# Notebook: a minibinder against a GNAT family acetyltransferase

The binder covers a helix of the target, the loop just after it, and the tail-end helix of the chain. This surface is mostly greasy, with phenylalanine, leucine and methionine side chains exposed, and it is ringed by arginines and lysines. The target is a GNAT family acetyltransferase from Youngiibacter, and such enzymes typically move an acetyl group from acetyl-CoA onto a substrate. Everything said here about structure and binding comes from computer prediction; nothing has been measured.

Target sequence: MDASGISLCREVGFDDAMCIADWLEDPEVRMHLNEMEGISETIREKAFNCRLPSYTPLFSSRGRFFVIRLDGNAIGYANLLQKGTAHEVVIVIGRKDLWGKGYGRNALNRLLFHAFLDIRTEKVLAKIKSRNIRSLNLFKHIGFRECQPGEETVCLTMDLSGFMKKAA

Starting binder sequence: MSEEVREAIEELARIAHAGSKKEARELIARVQRMQAEASDPSDAERLRKIIALLMPFLEGGPVSEREFLELVRGQ

Predicted complex (target, then binder):
């Protein structure tokens, strides 16, 4: 039984959207992301003009989007972006005080379940900046394998066989 | 965990990923035969969980996330 209180939620409310905008504007969070230009501005613009009944469509237009919650509170987000027969995973723990505590690992395992057993993807891809040692170690520990070396960005992949292996 | 139980867990995952209801029924039958011979209480429990996970699949629904992750990833 998972006692961590982590869940992945498809609905994005107003407070969730504001948290996400705050995280995308935080330099310490942004330095590890590949491309996020314009998203925080769009969120702020929509909120300024009028409060929407749901922000889910704003985030889900690019793929399957999830708010990562710990005991009901938003702590991050994740996305599965279709790339042919594969899906690229993006996972962000926006709460910096929660880094290094296993929440990213727990959320990633749940996301992989969704990817392989709900979406039924052939494989999952991750593109991680080479300087982001924490994320590289996490993904390799979970069972991802390097598929292509790169100076700025490392490409990692996992298929069902890798997902079935117990983390070392 | 016995090799046969490990192989059954791997087949469960393959079926849930891309398999058919026919394959699920065949795995259930195989697991039921293994239950008749299981002596290790931990393996017997794993075999029970495999069947429990496949029942919703046969009804057109998804396998349980919590039970699957517990069986496969220890969560």
């Amino acid at each position: 039984m998972d006692a961590s209180g982590i869940s992945l939620c498809r609905e994005v409310g107003f407070d969730d959207a504001m948290c996400i905008a705050d995280w995308l504007e935080d330099p310490e969070v942004r330095m590890h992301l590949n491309e996020m230009e314009g998203i925080s501005e769009t969120i702020r613009e929509k909120a300024f003009n009028c409060r929407l009944p749901s922000y889910t469509p704003l985030f889900s237009s690019r793929g399957r989007f999830f708010v990562i919650r710990l005991d009901g509170n938003a702590i991050g987000y994740a996305n599965l972006l279709q790339k042919g027969t594969a899906h690229e995973v993006v996972i962000v723990i926006g709460r910096k005080d929660l880094w290094g505590k296993g929440y990213g690992r727990n959320a990633l395992n749940r996301l992989l379940f969704h990817a392989f057993l709900d979406i039924r993807t052939e494989k999952v891809l991750a593109k991680i900046k080479s300087r982001n040692i924490r994320s590289l170690n996490l993904f390799k520990h979970i069972g991802f394998r390097e598929c292509q070396p790169g100076e700025e960005t490392v490409c990692l992949t996992m298929d069902l066989s890798g997902f079935m292996k117990k983390a070392a | 965990m016995s090799e046969e139980v490990r192989e059954a867990i791997e087949e469960l995952a393959r079926i849930a990923h891309a398999g058919s209801k026919k394959e699920a029924r065949e795995l259930i039958a195989r697991v039921q035969r293994m239950q008749a011979e299981a002596s290790d209480p931990s393996d017997a429990e794993r075999l029970r969980k495999i069947i429990a996970l496949l029942m919703p699949f046969l009804e057109g629904g998804p396998v349980s996330e919590r039970e699957f992750l517990e069986l496969v990833r220890g969560q």

On the target, the helix contributes Asn109, Arg110, Phe113, Phe116 and Leu117, the loop contributes Arg120 and Thr121, and the tail contributes Leu160, Phe163, Met164 and their neighbors. The binder, a 75-residue minibinder, meets them with its first helix (Ala13, His17) and its last (Glu65, Phe68, Leu69, Val72, Arg73), helped by Val63 and Gln75 in loops. In the starting model, binder Phe68 sits among target Phe113, Leu117 and Phe163, while binder Glu65 forms a salt bridge with target Arg110.

Each design below is compared with the parent sequence, meaning the best design so far.

## Histidine in place of Arg66

The mutation falls on the last helix. Arg66 has no lasting contact with the target in the parent sequence.

Summary line: histidine in place of Arg66 and predicted binding to the target. Direction: none. The parent sequence stays.

His66 has no lasting contact either. The likely reason is simple: a side chain that does not meet the target has little to gain or lose there.

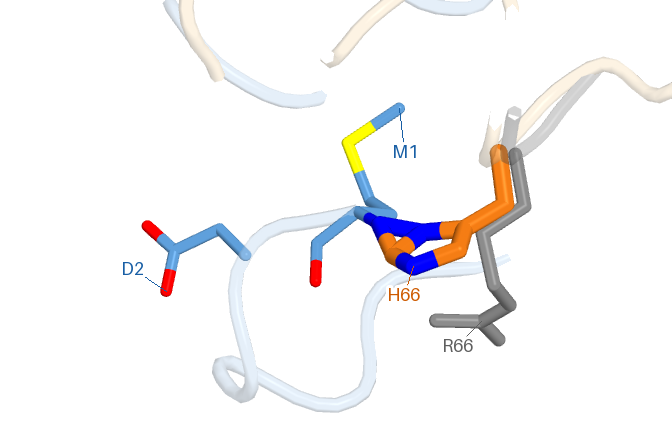
Close-up of histidine (orange) in place of Arg66 (gray), with target residues Met1 and Asp2 in blue. Here and below, any dashes link polar atoms that lie close in one sampled model; the description keeps to bonds found in a majority of the models.

## Glycine in place of His17

His17 lies on the first helix. Its side chain hydrogen-bonds to the backbone of target Phe116 and packs against target Arg120 and Leu160, and its own backbone hydrogen-bonds to target Arg120. Glycine has no side chain.

What this mutation does to predicted binding is weaken it. The parent sequence stays.

The new model is too uncertain to read contacts from. Glycine cannot supply the side-chain hydrogen bond or the packing, which probably accounts for the loss.

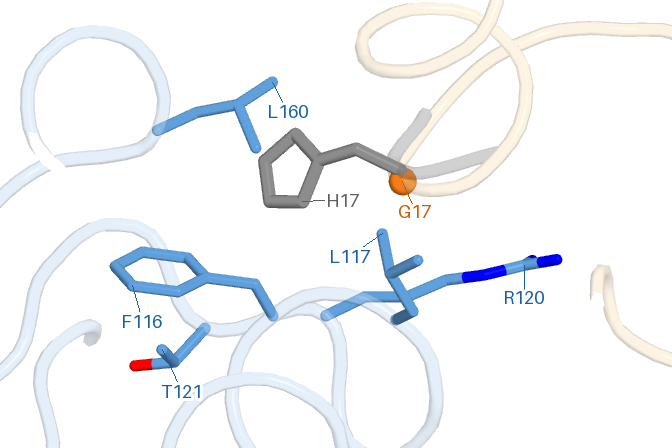
Close-up of glycine in place of His17, laid onto the earlier design's pose, with target Phe116, Leu117, Arg120, Thr121 and Leu160.

## Asparagine in place of Phe68, methionine in place of Gln75

Phe68, on the last helix, packs on target Phe113, Leu117 and Phe163. Gln75, at the chain's end, packs on and hydrogen-bonds to target Asn109. One mutation puts a polar group among greasy residues; the other puts a greasy group beside a polar one.

With both mutations, the binder is expected to bind far less tightly. The parent sequence stays.

No trustworthy set of new contacts emerges. Polar asparagine seems a poor match for the phenylalanines around position 68, but the mutations come together, so neither can be blamed alone.

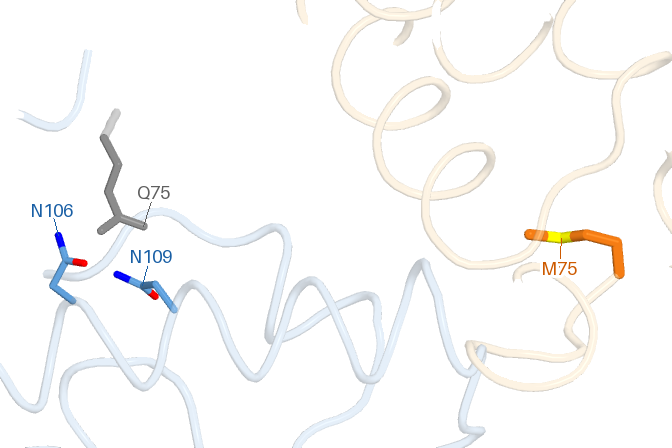
Close-up of methionine in place of Gln75, laid onto the earlier design's pose, with target Asn106 and Asn109.

## Valine in place of Ala16

Ala16, on the first helix, only grazes target Leu117 and Arg120. Valine is larger and still greasy.

Summary line: valine in place of Ala16 and predicted binding to the target. Direction: upward, by a large margin. This design becomes the parent sequence.

Val16 now packs on target Leu117, and the whole pose shifts. Phe68 gains target Met164, Val72 gains Ala167, and the Arg73 side chain hydrogen-bonds to the backbone of Ala167. In exchange, Leu69 leaves target Arg110 and Phe113, and the backbone hydrogen bond from His17 to target Arg120 goes. The extra greasy bulk against Leu117 is a plausible source of the gain, though the shift makes it hard to apportion.

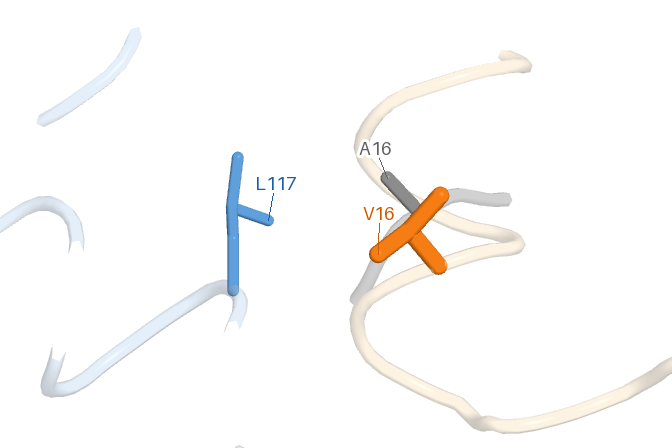
Close-up of valine in place of Ala16, with target Leu117.

## Arginine in place of His17, tyrosine in place of Glu65

In the new pose, His17 packs on target Phe116, Arg120 and Leu160, and its side chain hydrogen-bonds to the backbone of Thr121. Glu65, on the last helix, packs on target Arg110 and Phe113 and forms the salt bridge with Arg110.

What this pair does to predicted binding is weaken it. The parent sequence stays.

Arg17 keeps the hydrogen bond to Thr121 but no longer packs on Phe116. Tyr65 still packs on Arg110 and Phe113, without the salt bridge. Ala13 gains target Leu160. Losing a negative charge opposite Arg110, and adding a positive one near Arg120, may both hurt; this design cannot separate them.

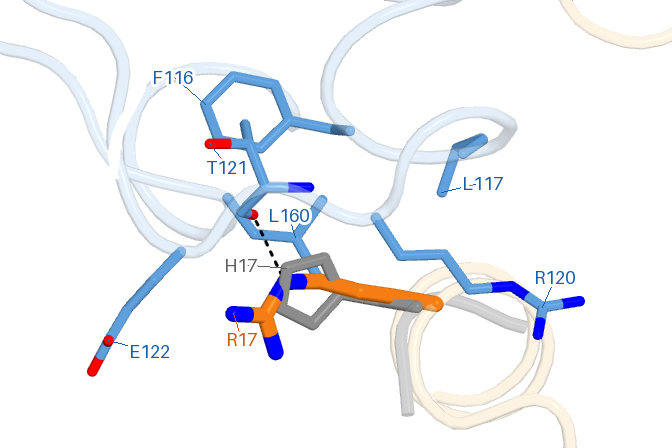
Close-up of arginine in place of His17, with target Phe116, Leu117, Arg120, Thr121, Glu122 and Leu160.

## Valine in place of Ile9, tyrosine in place of Arg14

Both positions are on the first helix. Ile9 brushes target Met164, and Arg14 brushes target Leu160.

With these mutations, the binder is expected to bind less tightly. The parent sequence stays.

Val9 loses its touch on the target, while Tyr14 still only brushes Leu160. The backbones of Ile15, His17 and Gly19 gain hydrogen bonds to target Arg120, but Phe68 no longer packs on Phe163. That lost greasy contact may outweigh the gains, and the contacts do not say which mutation causes it.

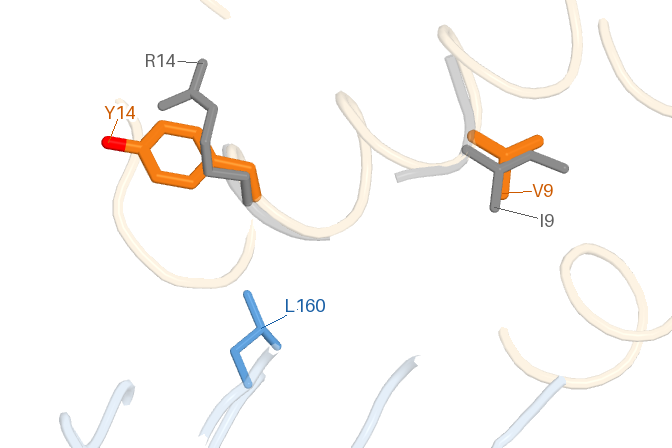
Close-up of tyrosine in place of Arg14 and valine in place of Ile9, with target Leu160.

## Leucine in place of Glu65

This design changes Glu65 alone, replacing the partner of target Arg110 with an uncharged, greasy side chain of similar size.

Summary line: leucine in place of Glu65 and predicted binding to the target. Direction: downward, steeply. The parent sequence stays.

Leu65 packs on target Phe113, His114 and Leu117, and the pose moves. Arg6 and Glu10 pick up Ala168, and Arg14 picks up Met164, but Ala13 loses Met164 and Phe68 loses both Phe163 and Met164. Leucine cannot pair with the charge on Arg110, which probably contributes to the drop.

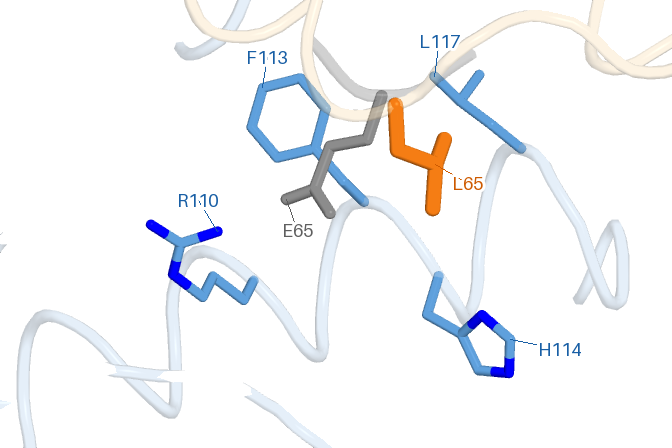
Close-up of leucine in place of Glu65, with target Arg110, Phe113, His114 and Leu117.

## Glutamate in place of Arg14

Arg14 still only brushes target Leu160. The mutation reverses its charge.

What glutamate at position 14 does to predicted binding is leave it about as it is. The parent sequence stays.

Glu14 brushes Leu160 just as lightly. With so slight a contact, the sign of the charge appears to matter little here.

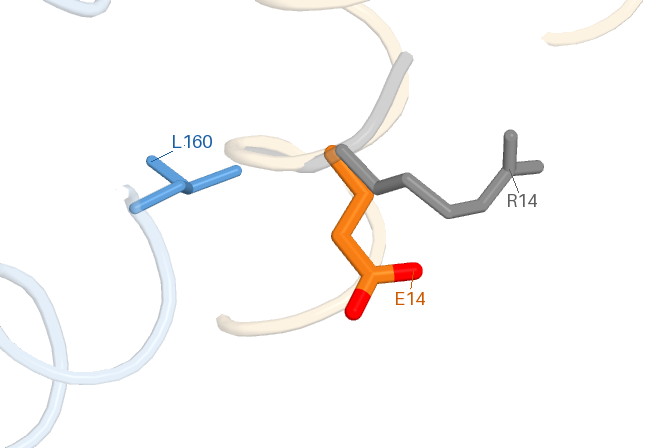
Close-up of glutamate in place of Arg14, with target Leu160.

## Alanine in place of Val16, phenylalanine in place of His17

Val16 packs on target Leu117. Beside it, His17 packs on Phe116, Arg120 and Leu160 and hydrogen-bonds through its side chain to the backbone of Thr121. One mutation trims a greasy side chain, and the other swaps a polar ring for a greasy one.

With both mutations, the binder is expected to bind far less tightly. The parent sequence stays.

The model gives no dependable contacts at either position. Phenylalanine cannot make the side-chain hydrogen bond, and alanine offers less greasy surface to Leu117. Either could contribute, and the pair does not show how much.

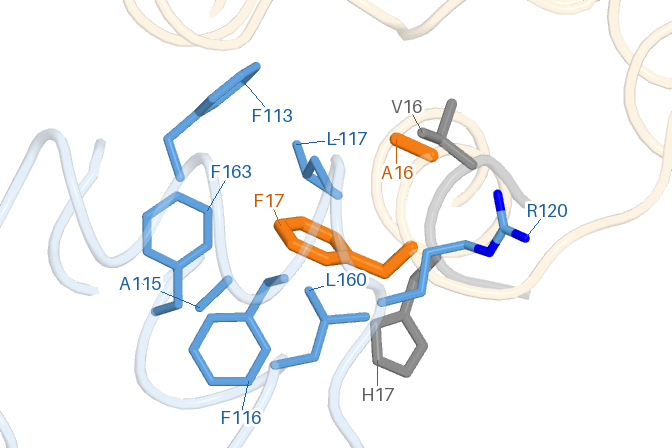
Close-up of phenylalanine in place of His17 and alanine in place of Val16, laid onto the earlier design's pose, with target Phe113, Ala115, Phe116, Leu117, Arg120, Leu160 and Phe163.

## Lysine in place of Glu65

Glu65 again, with its salt bridge to target Arg110 and its packing on Arg110 and Phe113. Lysine is long and flexible but carries the opposite charge.

Summary line: lysine in place of Glu65 and predicted binding to the target. Direction: downward, by a wide margin. The parent sequence stays.

The interface is not modelled clearly enough to list new contacts. Lysine and Arg110 are both positive, so repulsion where there was attraction is the likely reason.

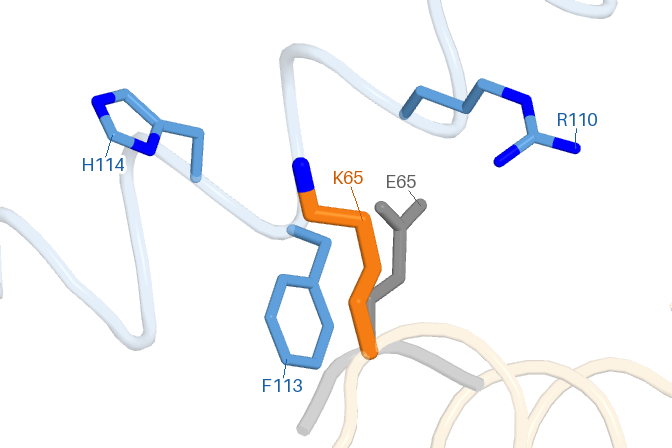
Close-up of lysine in place of Glu65, with target Arg110, Phe113 and His114.

## Glutamine in place of His17, leucine in place of Phe68

His17 holds the contacts already described. Phe68 packs on target Phe113, Leu117, Phe163 and Met164. Glutamine stays polar, and leucine stays greasy but loses the aromatic ring.

What this pair does to predicted binding is weaken it severely. The parent sequence stays.

Neither new side chain is placed reliably. Leucine fills less space than phenylalanine in a greasy pocket, which may matter, but the share belonging to glutamine remains unknown.

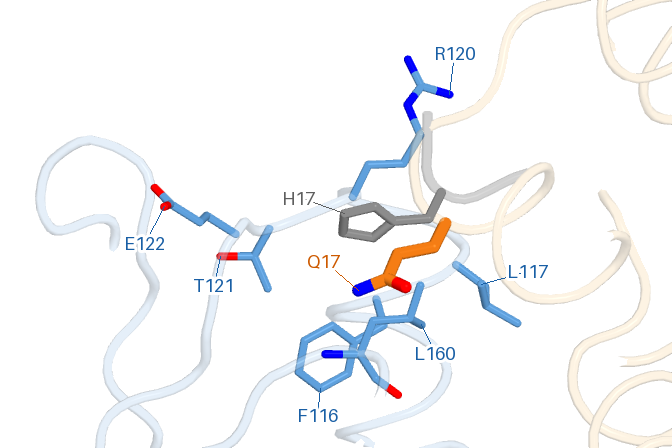
Close-up of glutamine in place of His17, laid onto the earlier design's pose, with target Phe116, Leu117, Arg120, Thr121, Glu122 and Leu160.

## Methionine in place of Arg14, tryptophan in place of Ser64

Arg14 brushes target Leu160. Ser64, in the loop before the last helix, brushes target Phe113. Both mutations bring in larger or greasier side chains.

With these mutations, the binder is expected to bind far less tightly. The parent sequence stays.

No firm contacts can be read for either residue. Tryptophan is much bulkier than serine and may crowd the loop, but the models do not settle the cause.

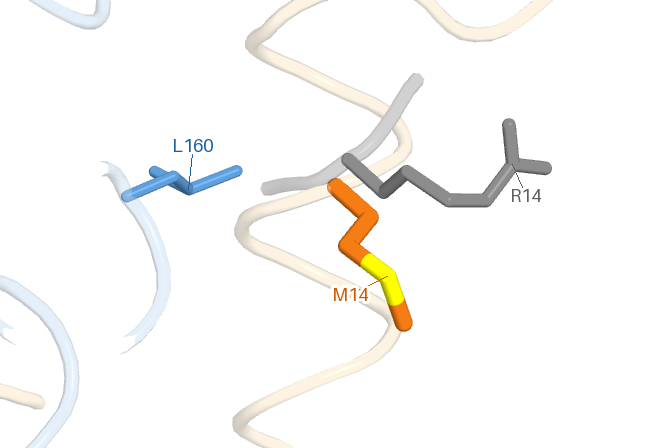
Close-up of methionine in place of Arg14, with target Leu160.

## Aspartate in place of Glu65

Aspartate keeps the negative charge of Glu65 on a shorter side chain. The old residue pairs with target Arg110 and packs on Arg110 and Phe113.

Summary line: aspartate in place of Glu65 and predicted binding to the target. Direction: downward, and far. The parent sequence stays.

Asp65 keeps the salt bridge and the packing on Phe113, and Leu69 gains Arg110. The Arg73 side chain loses its hydrogen bond to the backbone of Ala167. Charge alone is evidently not enough in these predictions; the shorter side chain may fit less well, though the contacts hardly explain so large a drop.

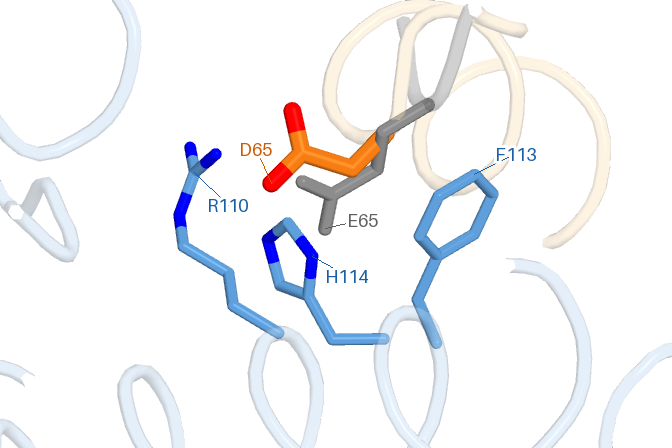
Close-up of aspartate in place of Glu65, with target Arg110, Phe113 and His114.

## Glycine in place of Glu65

Here the side chain that meets target Arg110 and Phe113 is removed altogether.

What glycine at position 65 does to predicted binding is weaken it greatly. The parent sequence stays.

The model offers no reliable contacts. With neither charge nor bulk, glycine can replace nothing that the Glu65 side chain does, which is the probable reason.

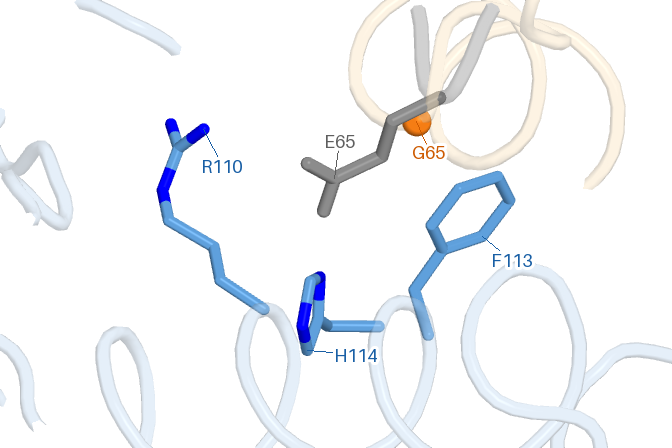
Close-up of glycine in place of Glu65, with target Arg110, Phe113 and His114.

## Asparagine in place of His17

His17 packs on target Phe116, Arg120 and Leu160, and its side chain hydrogen-bonds to the backbone of Thr121. Asparagine is smaller, polar and uncharged.

With asparagine at position 17, the binder is expected to bind more tightly. This design becomes the parent sequence.

The Asn17 side chain hydrogen-bonds to the backbone of both Phe116 and Thr121 and still packs on Leu160. A compact polar group that satisfies the target's backbone likely makes up for the packing given away.

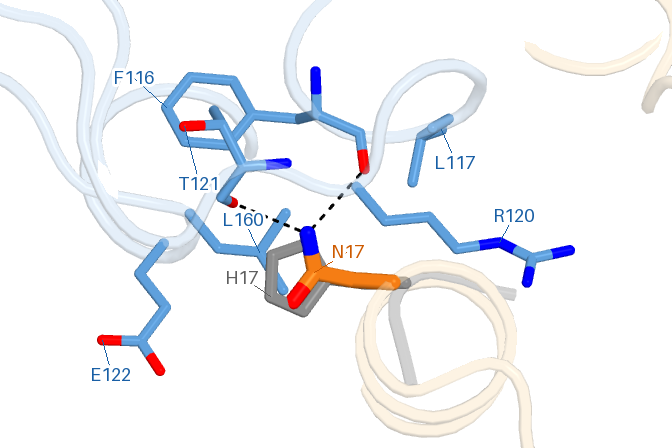
Close-up of asparagine in place of His17, with target Phe116, Leu117, Arg120, Thr121, Glu122 and Leu160.

## Phenylalanine in place of Leu12, glutamate in place of Val72

Leu12, on the first helix, has no lasting contact with the target. Val72, near the end of the last helix, packs on target Ala167 and Ala168, next to Lys166.

Summary line: this pair of mutations and predicted binding to the target. Direction: upward. This design becomes the parent sequence.

Phe12 just grazes target Leu117, while Glu72 forms a salt bridge with Lys166. Ile9 gains Ala167 and Ala168, and Glu10 gains Met164. Phe68 loses Met164, and Arg73 loses its contacts with Ala167 and Ala168. The new pairing of opposite charges is the clearest candidate for the gain, but the mutations are not tested apart.

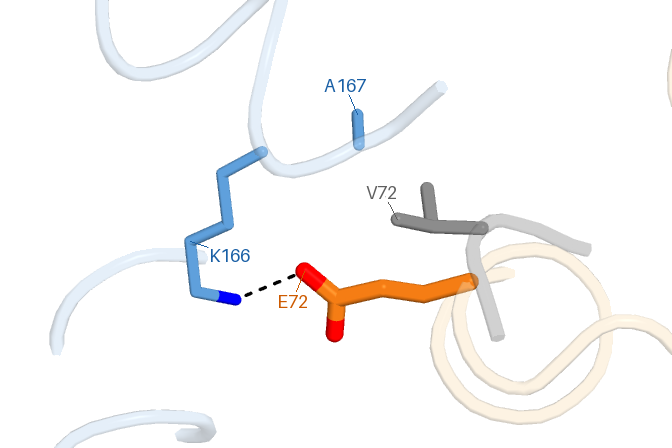
Close-up of glutamate in place of Val72, the old binder laid onto the new pose, with target Lys166 and Ala167.

## Tyrosine in place of Glu10, asparagine in place of Val63

Glu10, on the first helix, packs on target Met164 and Ala168. Val63, in the loop before the last helix, packs on target Phe113.

What this pair does to predicted binding is weaken it by a large amount. The parent sequence stays.

The model is too unsure to show what replaces the old contacts. Polar asparagine is probably a weaker partner than valine for Phe113, but the effect of tyrosine cannot be told apart from it.

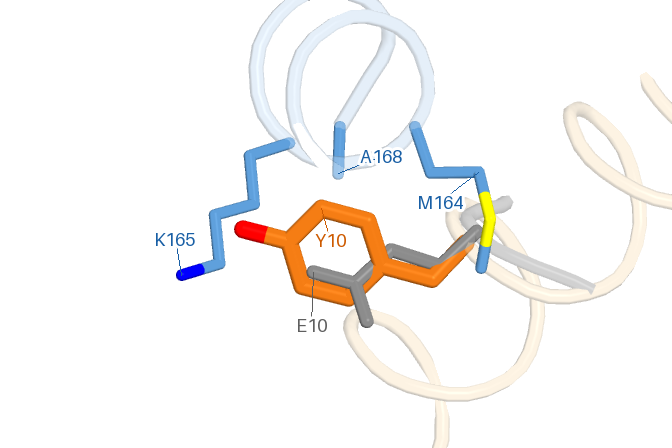
Close-up of tyrosine in place of Glu10, laid onto the earlier design's pose, with target Met164, Lys165 and Ala168.

## Tryptophan in place of Glu72

Glu72 holds the salt bridge with target Lys166. Tryptophan is large, aromatic and uncharged.

With tryptophan at position 72, the binder is expected to bind far less tightly. The parent sequence stays.

Trp72 packs on target Met164 and Ala167, and its side chain hydrogen-bonds to the backbone of Met164. Elsewhere, Ala13 gains Leu160, Glu65 gains Arg110 and Phe68 gains Met164, while Ile9 loses Ala167 and Ala168 and Glu10 loses Ala168. Losing the charge pairing with Lys166 probably outweighs the new packing.

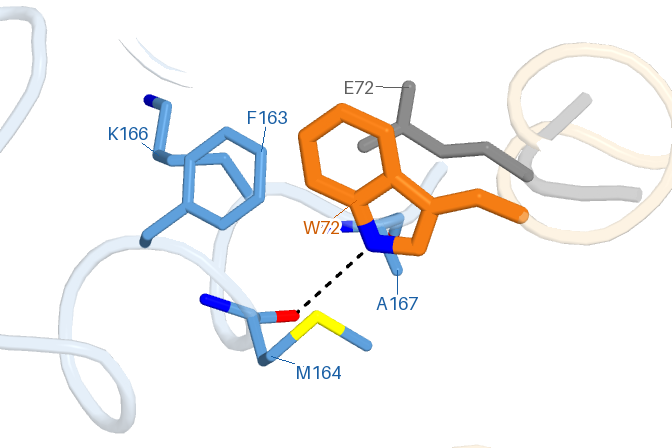
Close-up of tryptophan in place of Glu72, the old binder laid onto the new pose, with target Phe163, Met164, Lys166 and Ala167.

## The best design

The best design carries phenylalanine at 12, valine at 16, asparagine at 17 and glutamate at 72. It is predicted to bind far better than the starting binder, and its modelled interface is confident.

Best binder sequence: MSEEVREAIEEFARIVNAGSKKEARELIARVQRMQAEASDPSDAERLRKIIALLMPFLEGGPVSEREFLELERGQ

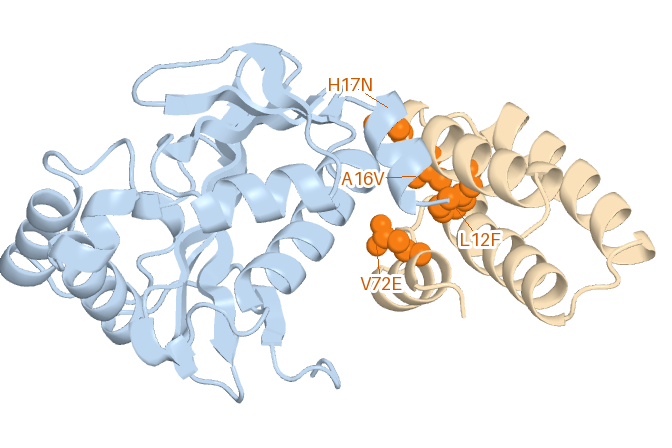
The whole final complex, target in pale blue and binder in pale orange, with the side chains that differ from the start as orange spheres.

## What this target wants from a binder

The predictions favor a greasy core with well-placed polar groups around it. Position 68 faces target Phe113, Leu117 and Phe163 and appears to want phenylalanine; asparagine and leucine both accompany large predicted losses, though always alongside another mutation. Position 16 favors valine against Leu117, and returning to alanine, together with a change at 17, goes with a large loss. Valine at 63 also offers a greasy face to Phe113, but its only replacement is tested in a pair.

Position 17 favors a compact polar side chain that can hydrogen-bond to the backbone of Phe116 and Thr121. Asparagine is predicted to beat histidine, and glycine to fall short of it. Arginine, phenylalanine and glutamine all appear in weaker designs, but never alone.

Position 65 favors glutamate. Leucine, lysine, aspartate and glycine are each predicted to be far worse on their own, so both the charge and the length seem to count. The reason is less certain than the preference, because the salt bridge to Arg110 does not appear in the final model, where Glu65 packs on Phe113. Position 72 favors glutamate opposite Lys166, with tryptophan there predicted to be much worse.

Positions 14 and 66 look more tolerant: Glu14 and His66 change little. The predictions advise against removing the negative charge at 65 or 72, putting polar groups against the phenylalanines, and assuming that more packing always means tighter binding.